Student: This site mixes oily aromatic side chains with charged ones, mostly on helices. How does a nanobody cover the oily part without stranding a charge away from water? The target is a homing endonuclease LAGLIDADG domain-containing protein from unclassified Caudoviricetes, possibly just one domain of it.

Target: MERVIKTVSFFLKCQGAKDFSINQRNNILYVSCSDKKDAIRELYDFIRFDYNPYHKNVLIPTLKNDFLLSIEVKQ

Starting nanobody: EVQLVESGGGLVRAGGSLRLSCAASLRILNNRGLIAGWFRQDPGKEREFVAAILNRNGKTSYPDSVKGRFTISKDNARNAVYLQMNNLKPEDTAVYYCAVLVPDPSDPSFDVYWGQGTQVTVSS

Predicted starting complex, target first:
């Protein structure tokens, strides 16, 4: 879990986001960001296309809205 | 372990240019999921995002404070990331750090690596 949190945080910073939150509940991360309108969608695409192929598809991202993504960490 | 070494910092007058380099110890810049970035930090302040490039599609990102003046690039043959800084201003004075996110399925450790930093000083 800590590795995923650091990866998400770094990605969002590289989108220019300055005010985002990552909240863990069990094996699910809730990632919110409102100060960069495309950051959540870009993170969603990064997980699907860049992260998961290298990490055995262990992350299940669900785009809740333009400002909120949930990430279930399997196994 | 990936090590990053920045170079190219120095003293320059306002309006001038510098090119920073970040050499990686391992051949990592061909990884499709790689993100490379530059950050900067004044003493007593938090690191500020400066530039990033996503390897998969070449997309770059910059904050408004440097957009149009700074350009991030990479050279896979030289295993290096660059930051071209033009029209420098005194407020660009900082220690500049390169960082990379490298997705590596064979390594369960952290994917984010940081360099030691290089000083850039812009005088009036």

Tutor: All the structures and outcomes here are computed, and none is measured. Numbering runs sequentially along each chain, without an antibody scheme. Mutations are always in the binder, and each trial is judged against the incumbent, the best design so far.

Student: The first trial is V112->Y in CDR3, where valine rests on target F10. Keep it or drop it?

Tutor: Drop it; predicted binding suffers. Tyrosine lies against target K6 instead, so the larger ring probably doesn't fit the valine's place.

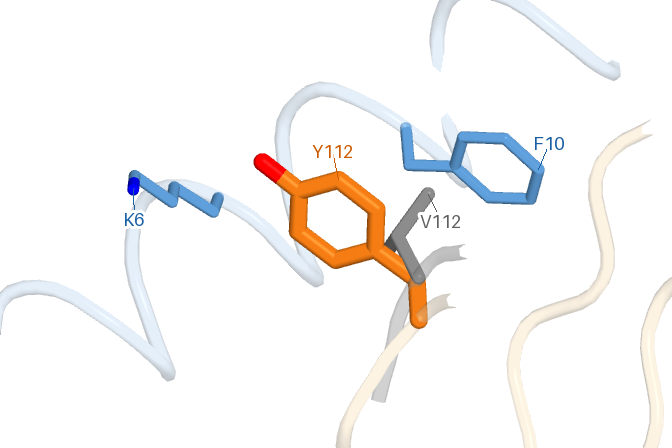
V112->Y near target K6 and F10, with the old side chain gray, the new one orange and target residues blue. Throughout, dashed lines are the polar contacts of just the one model drawn; the discussion ignores those that don't recur across predictions.

Student: What affinity change is expected from P105->L, P108->D and V112->W in CDR3? P105 lies on target Y54, P108 grazes target R3, and V112 meets target F10.

Tutor: A decrease. The pose shifts, L105 has no lasting contact, D108 only brushes target Y51 and H55, and W112 leaves target F10. Bulk at 112 is again suspect, though losing prolines may also loosen the loop.

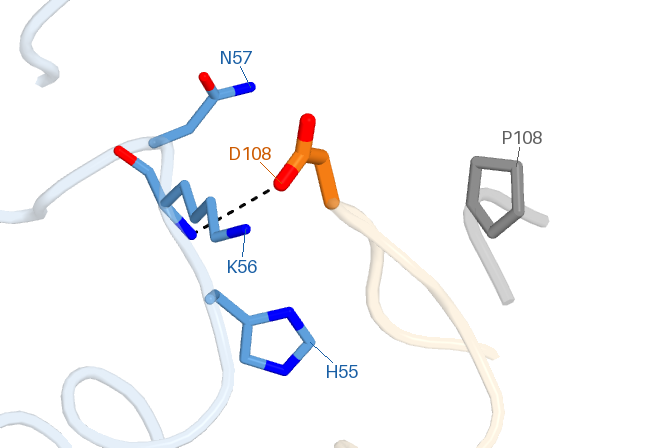
P108->D near target H55, K56 and N57, with the old binder laid onto the new pose.

Student: Would L101->F, P108->E and S109->T strengthen the grip? In CDR3, L101 sits against target T7, F10 and F46, while the others skim target R3.

Tutor: No, predicted binding stays roughly where it was. F101 keeps leucine's partners, and E108 and T109 offer little contact.

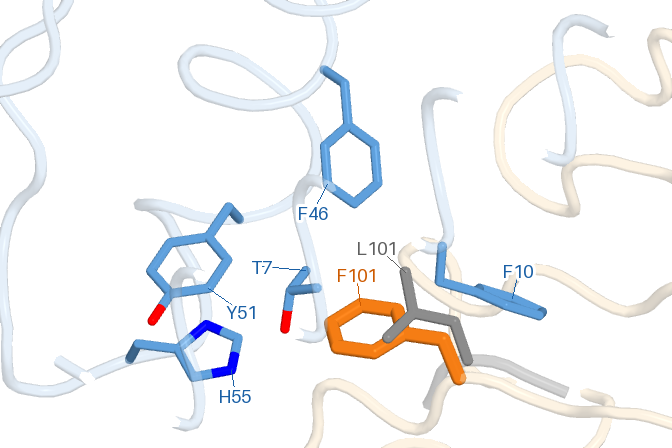
L101->F among target T7, F10, F46, Y51 and H55.

Student: Is L101->F with G33->E and F110->W better, worse or the same? G33 in CDR1 lightly touches target F46, D50 and Y54, and F110 in CDR3 grazes target K6.

Tutor: Far worse in the prediction, with no reliable pose to interpret. F101 is tolerated in the previous trial, so I suspect glutamate near target D50 or the bulky tryptophan.

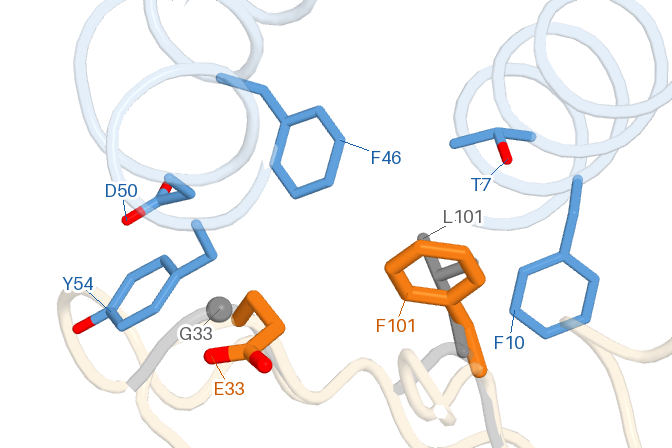
L101->F and G33->E with target T7, F10, F46, D50 and Y54.

Student: Would L54->R with F110->M bind less well? L54 in CDR2 just reaches target D50, and F110 just reaches target K6.

Tutor: No, it is predicted to bind better, and becomes the incumbent. R54 lies against target F11 and forms a salt bridge with target E42, while M110 only skims target R3. Arginine plausibly suits this acidic edge, though the mutations aren't tested separately.

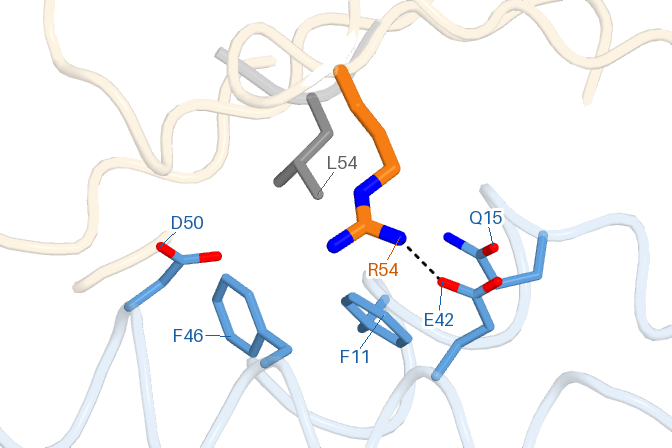
L54->R with target F11, Q15, E42, F46 and D50.

Student: A99 in CDR3 touches target F10. Keep or drop A99->D?

Tutor: Drop it; modelled binding weakens. Aspartate still meets that ring, probably at the cost of shedding water from its charge. Binder W114 also loses target F10, and binder K59 loses its bridge to target E42.

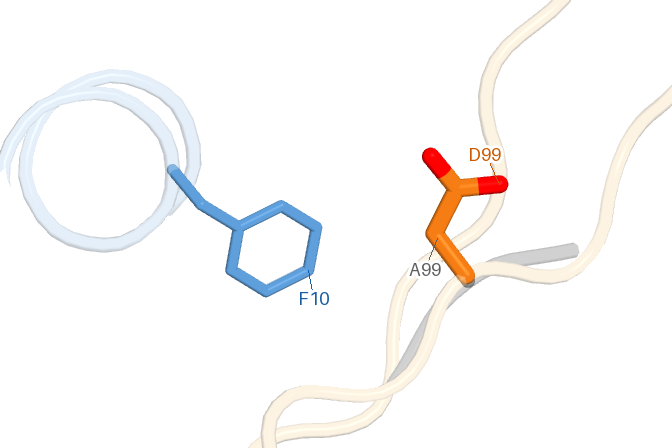
A99->D beside target F10.

Student: What change is expected from D104->S and S109->D? In CDR3, D104 now rests on target Y54, and S109 brushes target R3.

Tutor: None to speak of. S104 makes only glancing contacts, and D109 forms no salt bridge with target R3. A nearby opposite charge doesn't guarantee pairing.

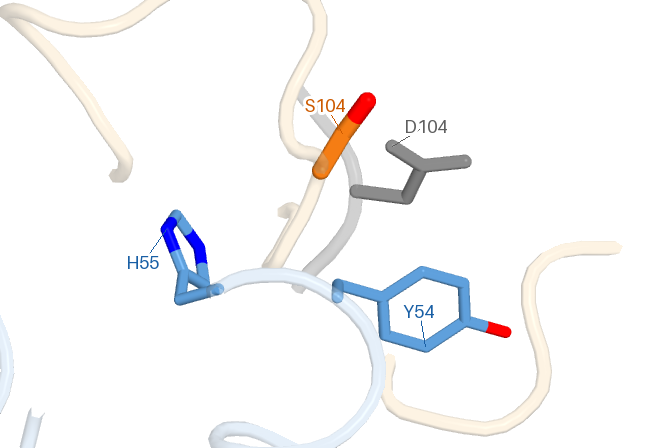
D104->S near target Y54 and H55.

Student: Would A52->T, D104->Y and D111->Q tighten the hold? A52 in CDR2 touches target C14, and D104 target Y54. D111 in CDR3 bridges to target R3 and hydrogen-bonds to target T7 and Y51.

Tutor: No, the predicted grip is much weaker. T52 hydrogen-bonds to target C14's backbone and Y104's backbone to target H55, but Q111 disengages, and framework F39 loses target K13 and C14. The new bonds apparently can't repay those losses.

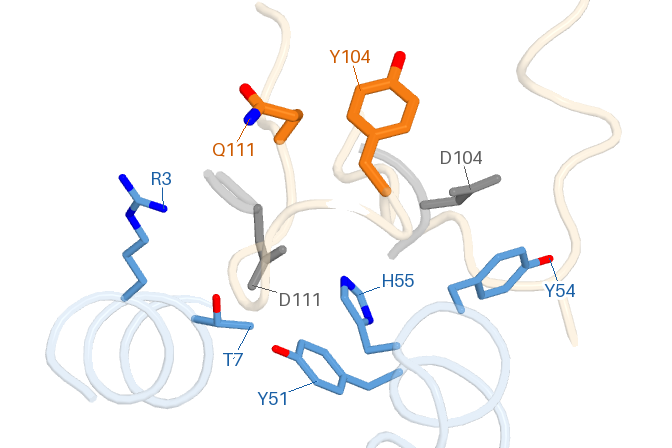
D111->Q and D104->Y with target R3, T7, Y51, Y54 and H55.

Student: How do N31->F, G33->I and I35->V in CDR1 compare? N31 grazes target Y54, G33 grazes target F46 and D50, and I35 sits on target F11 and C14.

Tutor: Better, by prediction, so all three carry forward. V35 now reaches target F10 and F46 too, while binder R54 trades target F11 for F46 and a bridge to D45. F31 and I33 have no lasting contact. Valine may seat more snugly, or its companions may reshape the loop.

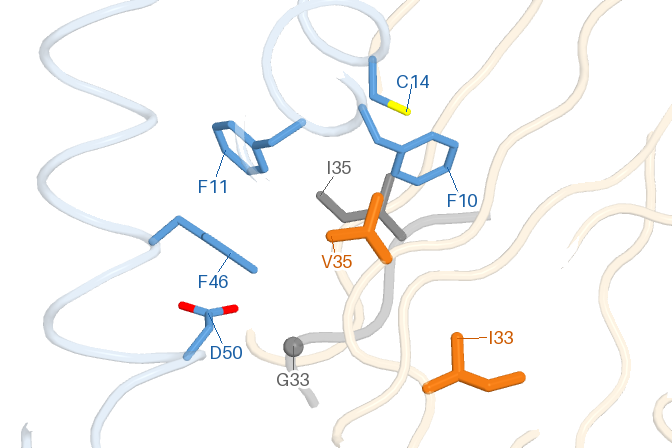
I35->V and G33->I with target F10, F11, C14, F46 and D50.

Student: Would L34->F with D111->Q bind less well? L34 in CDR1 lies on target F46 and Y54, and D111 pairs with target R3.

Tutor: Yes, less well in the model. F34 adds contact with target D50, and Q111 keeps only a neutral hydrogen bond and packing with target R3. Either a ring beside an acid or the lost salt bridge could be the cost.

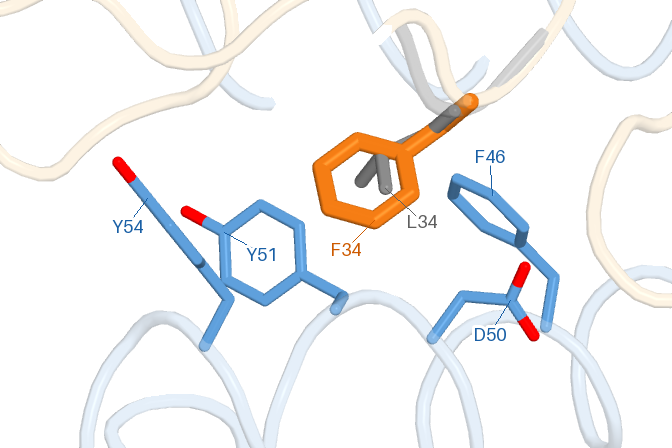
L34->F with target F46, D50, Y51 and Y54.

Student: And L34->G alone, removing the side chain that meets target F46 and Y54? Keep or drop?

Tutor: Either way; predicted binding hardly shifts, so the incumbent stays. Glycine makes little contact, but binder I33 takes over target Y54, perhaps compensating.

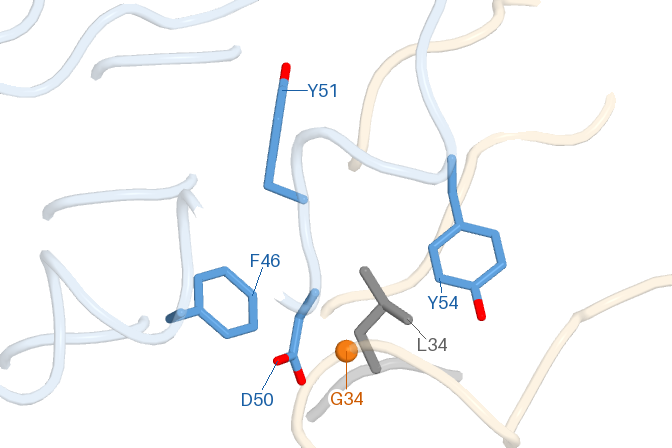
L34->G with target F46, D50, Y51 and Y54.

Student: What is the expected change for A99->W with S109->Y? A99 rests on target F10, and S109 now on target R3.

Tutor: A large decrease. W99 contacts target F10 and C14, and Y109 reaches target R3, V4, Y51 and H55. But binder V35 loses target F10, F11 and C14, suggesting that tryptophan crowds it out.

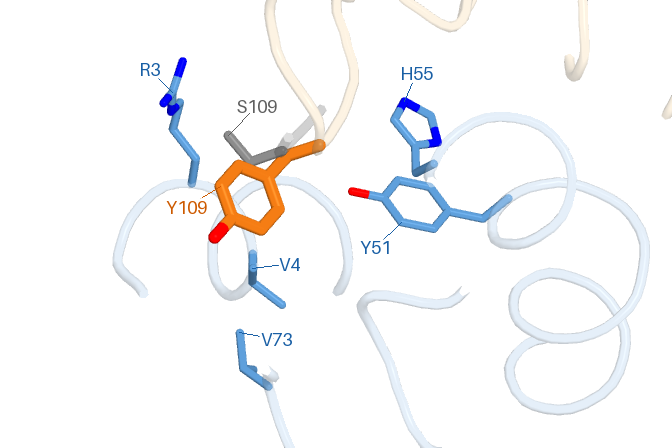
S109->Y with target R3, V4, Y51, H55 and V73.

Student: Would S61->T and P108->V strengthen binding? S61 in CDR2 skims target C14 and Q15, and P108's backbone hydrogen-bonds to target Y51 and H55.

Tutor: No, computed binding is about level. T61 leans on target Q15, and V108's backbone bonds to target R3 instead, seemingly an even trade.

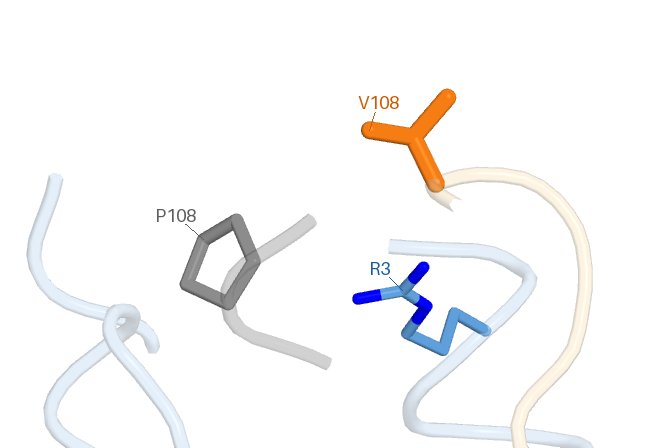
P108->V near target R3, with the old binder laid onto the new pose.

Student: P103 in CDR3 lies against target Y54 and H55. Is P103->M better, worse or the same?

Tutor: Better in the prediction, making it the incumbent. Methionine keeps those partners and adds target Y51, while the backbones of binder D104 and D107 gain hydrogen bonds to target H55. Its flexible, nonpolar chain probably fits among the rings, and removing proline may let the loop settle.

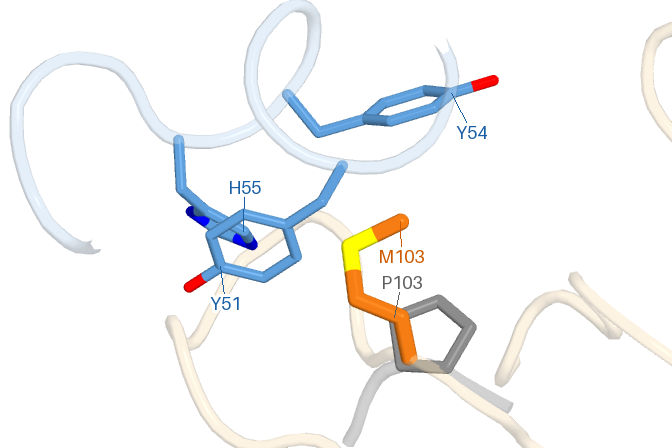
P103->M among target Y51, Y54 and H55.

Student: Would I28->S with S109->E bind less well? I28 in CDR1 has no lasting contact, and S109 only brushes target R3.

Tutor: No, about as well, by prediction. S28 stays uninvolved, and E109 forms a salt bridge with target R3. Water may compete too well for that pair to pay.

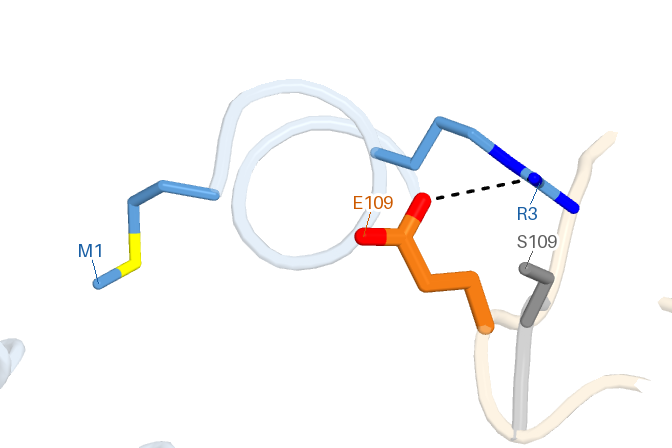
S109->E near target M1 and R3.

Student: K59 in CDR2 bridges to target E42. Keep or drop K59->R?

Tutor: Either way; modelled binding holds steady, and lysine stays. Arginine makes the same bridge, so either positive group seems adequate here.

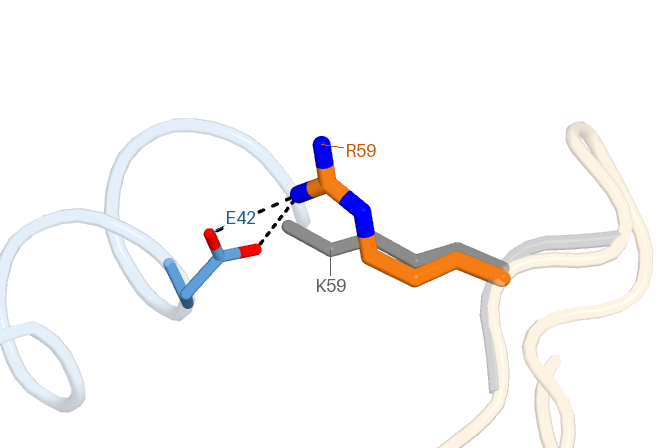
K59->R beside target E42.

Student: What is expected from L34->G and K59->R together? L34 now touches target F46, and K59 still pairs with target E42.

Tutor: A decrease. The bridge survives, but G34 scarcely reaches target F46, and binder M103 slips from target Y54 and H55 toward D50. Each mutation is neutral alone, but the glycine's solo trial precedes M103. Perhaps leucine now helps position that methionine.

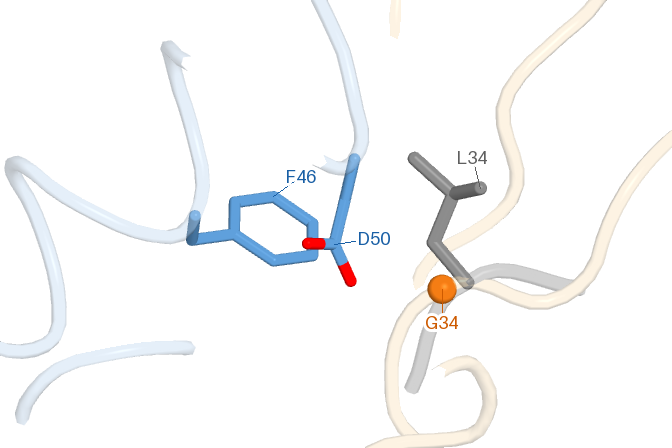
L34->G near target F46 and D50.

Student: Would D107->Y and D111->Y improve the grip? In CDR3, D107's backbone bonds to target H55, and D111 bridges to target R3 and K6.

Tutor: No, the predicted grip is much the same. Y107 retains the backbone bond, and Y111 lies against target R3. Ring packing may offset the lost bridges, so an acid at 111 doesn't look essential.

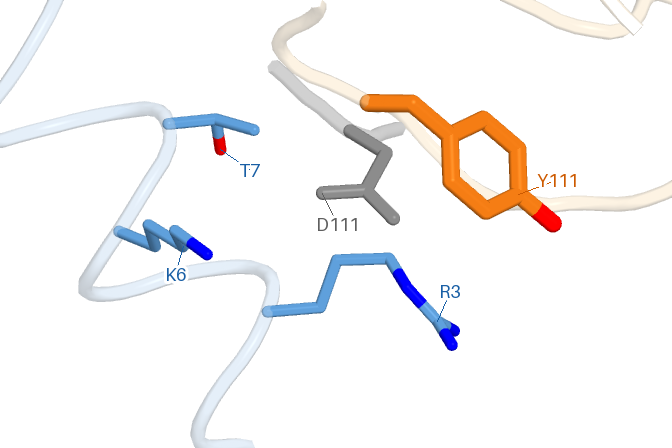
D111->Y with target R3, K6 and T7.

Student: How does V100->T with D107->G compare? V100 in CDR3 grazes target F10, and D107 has that backbone bond to target H55.

Tutor: Worse, in the model. Both contacts persist, though binder P108 stops packing against target H55. The contacts explain little; glycine may loosen the loop, or threonine may disturb the binder's own packing.

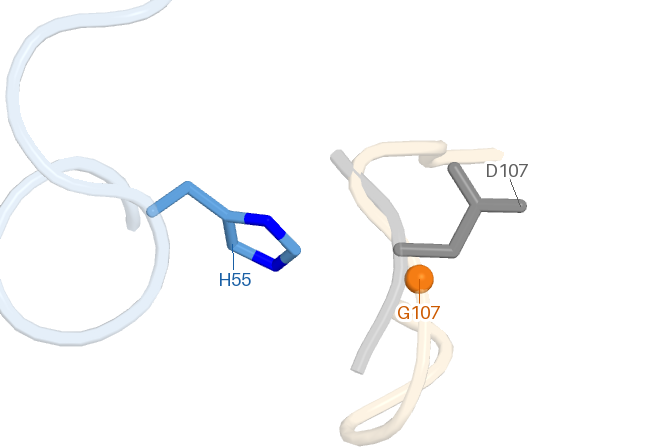
D107->G beside target H55.

Student: Which design is best overall?

Tutor: The one carrying N31->F, G33->I, I35->V, L54->R, P103->M and F110->M. It is predicted to bind far better than the start, with a confidently modelled interface.

Final nanobody: EVQLVESGGGLVRAGGSLRLSCAASLRILNFRILVAGWFRQDPGKEREFVAAIRNRNGKTSYPDSVKGRFTISKDNARNAVYLQMNNLKPEDTAVYYCAVLVMDPSDPSMDVYWGQGTQVTVSS

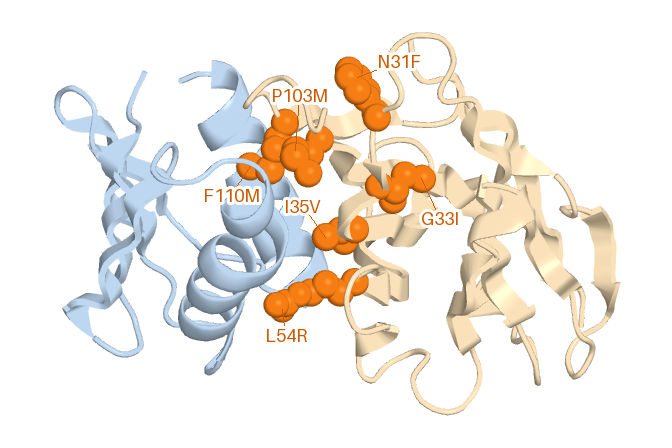
The final complex, with the target pale blue, the binder pale orange and side chains differing from the start as orange spheres.

Student: So what does this target want from a binder?

Tutor: The predictions favor closely fitted nonpolar groups over target F10, F11, C14 and F46. Binder V35, A52, A99, L101 and V112 supply them, alongside framework F39, F49 and W114, with leucine worth keeping at 34. Flexible M103 suits target Y51, Y54 and H55, while M110 meets target T7, F46 and Y51.

Around that core, they favor positive side chains at binder 54, 56 and 59, facing target E42 and D50. Binder D111 complements target R3 and K6, although a variant with tyrosine there holds level.

They disfavor charge at binder 99 and large rings at 112. Variants with tryptophan at 99, glutamine at 111 or glycine at 107 also fare worse, though other mutations accompany those. Above all, avoid buying peripheral contacts at the expense of the fit around target F10 and C14.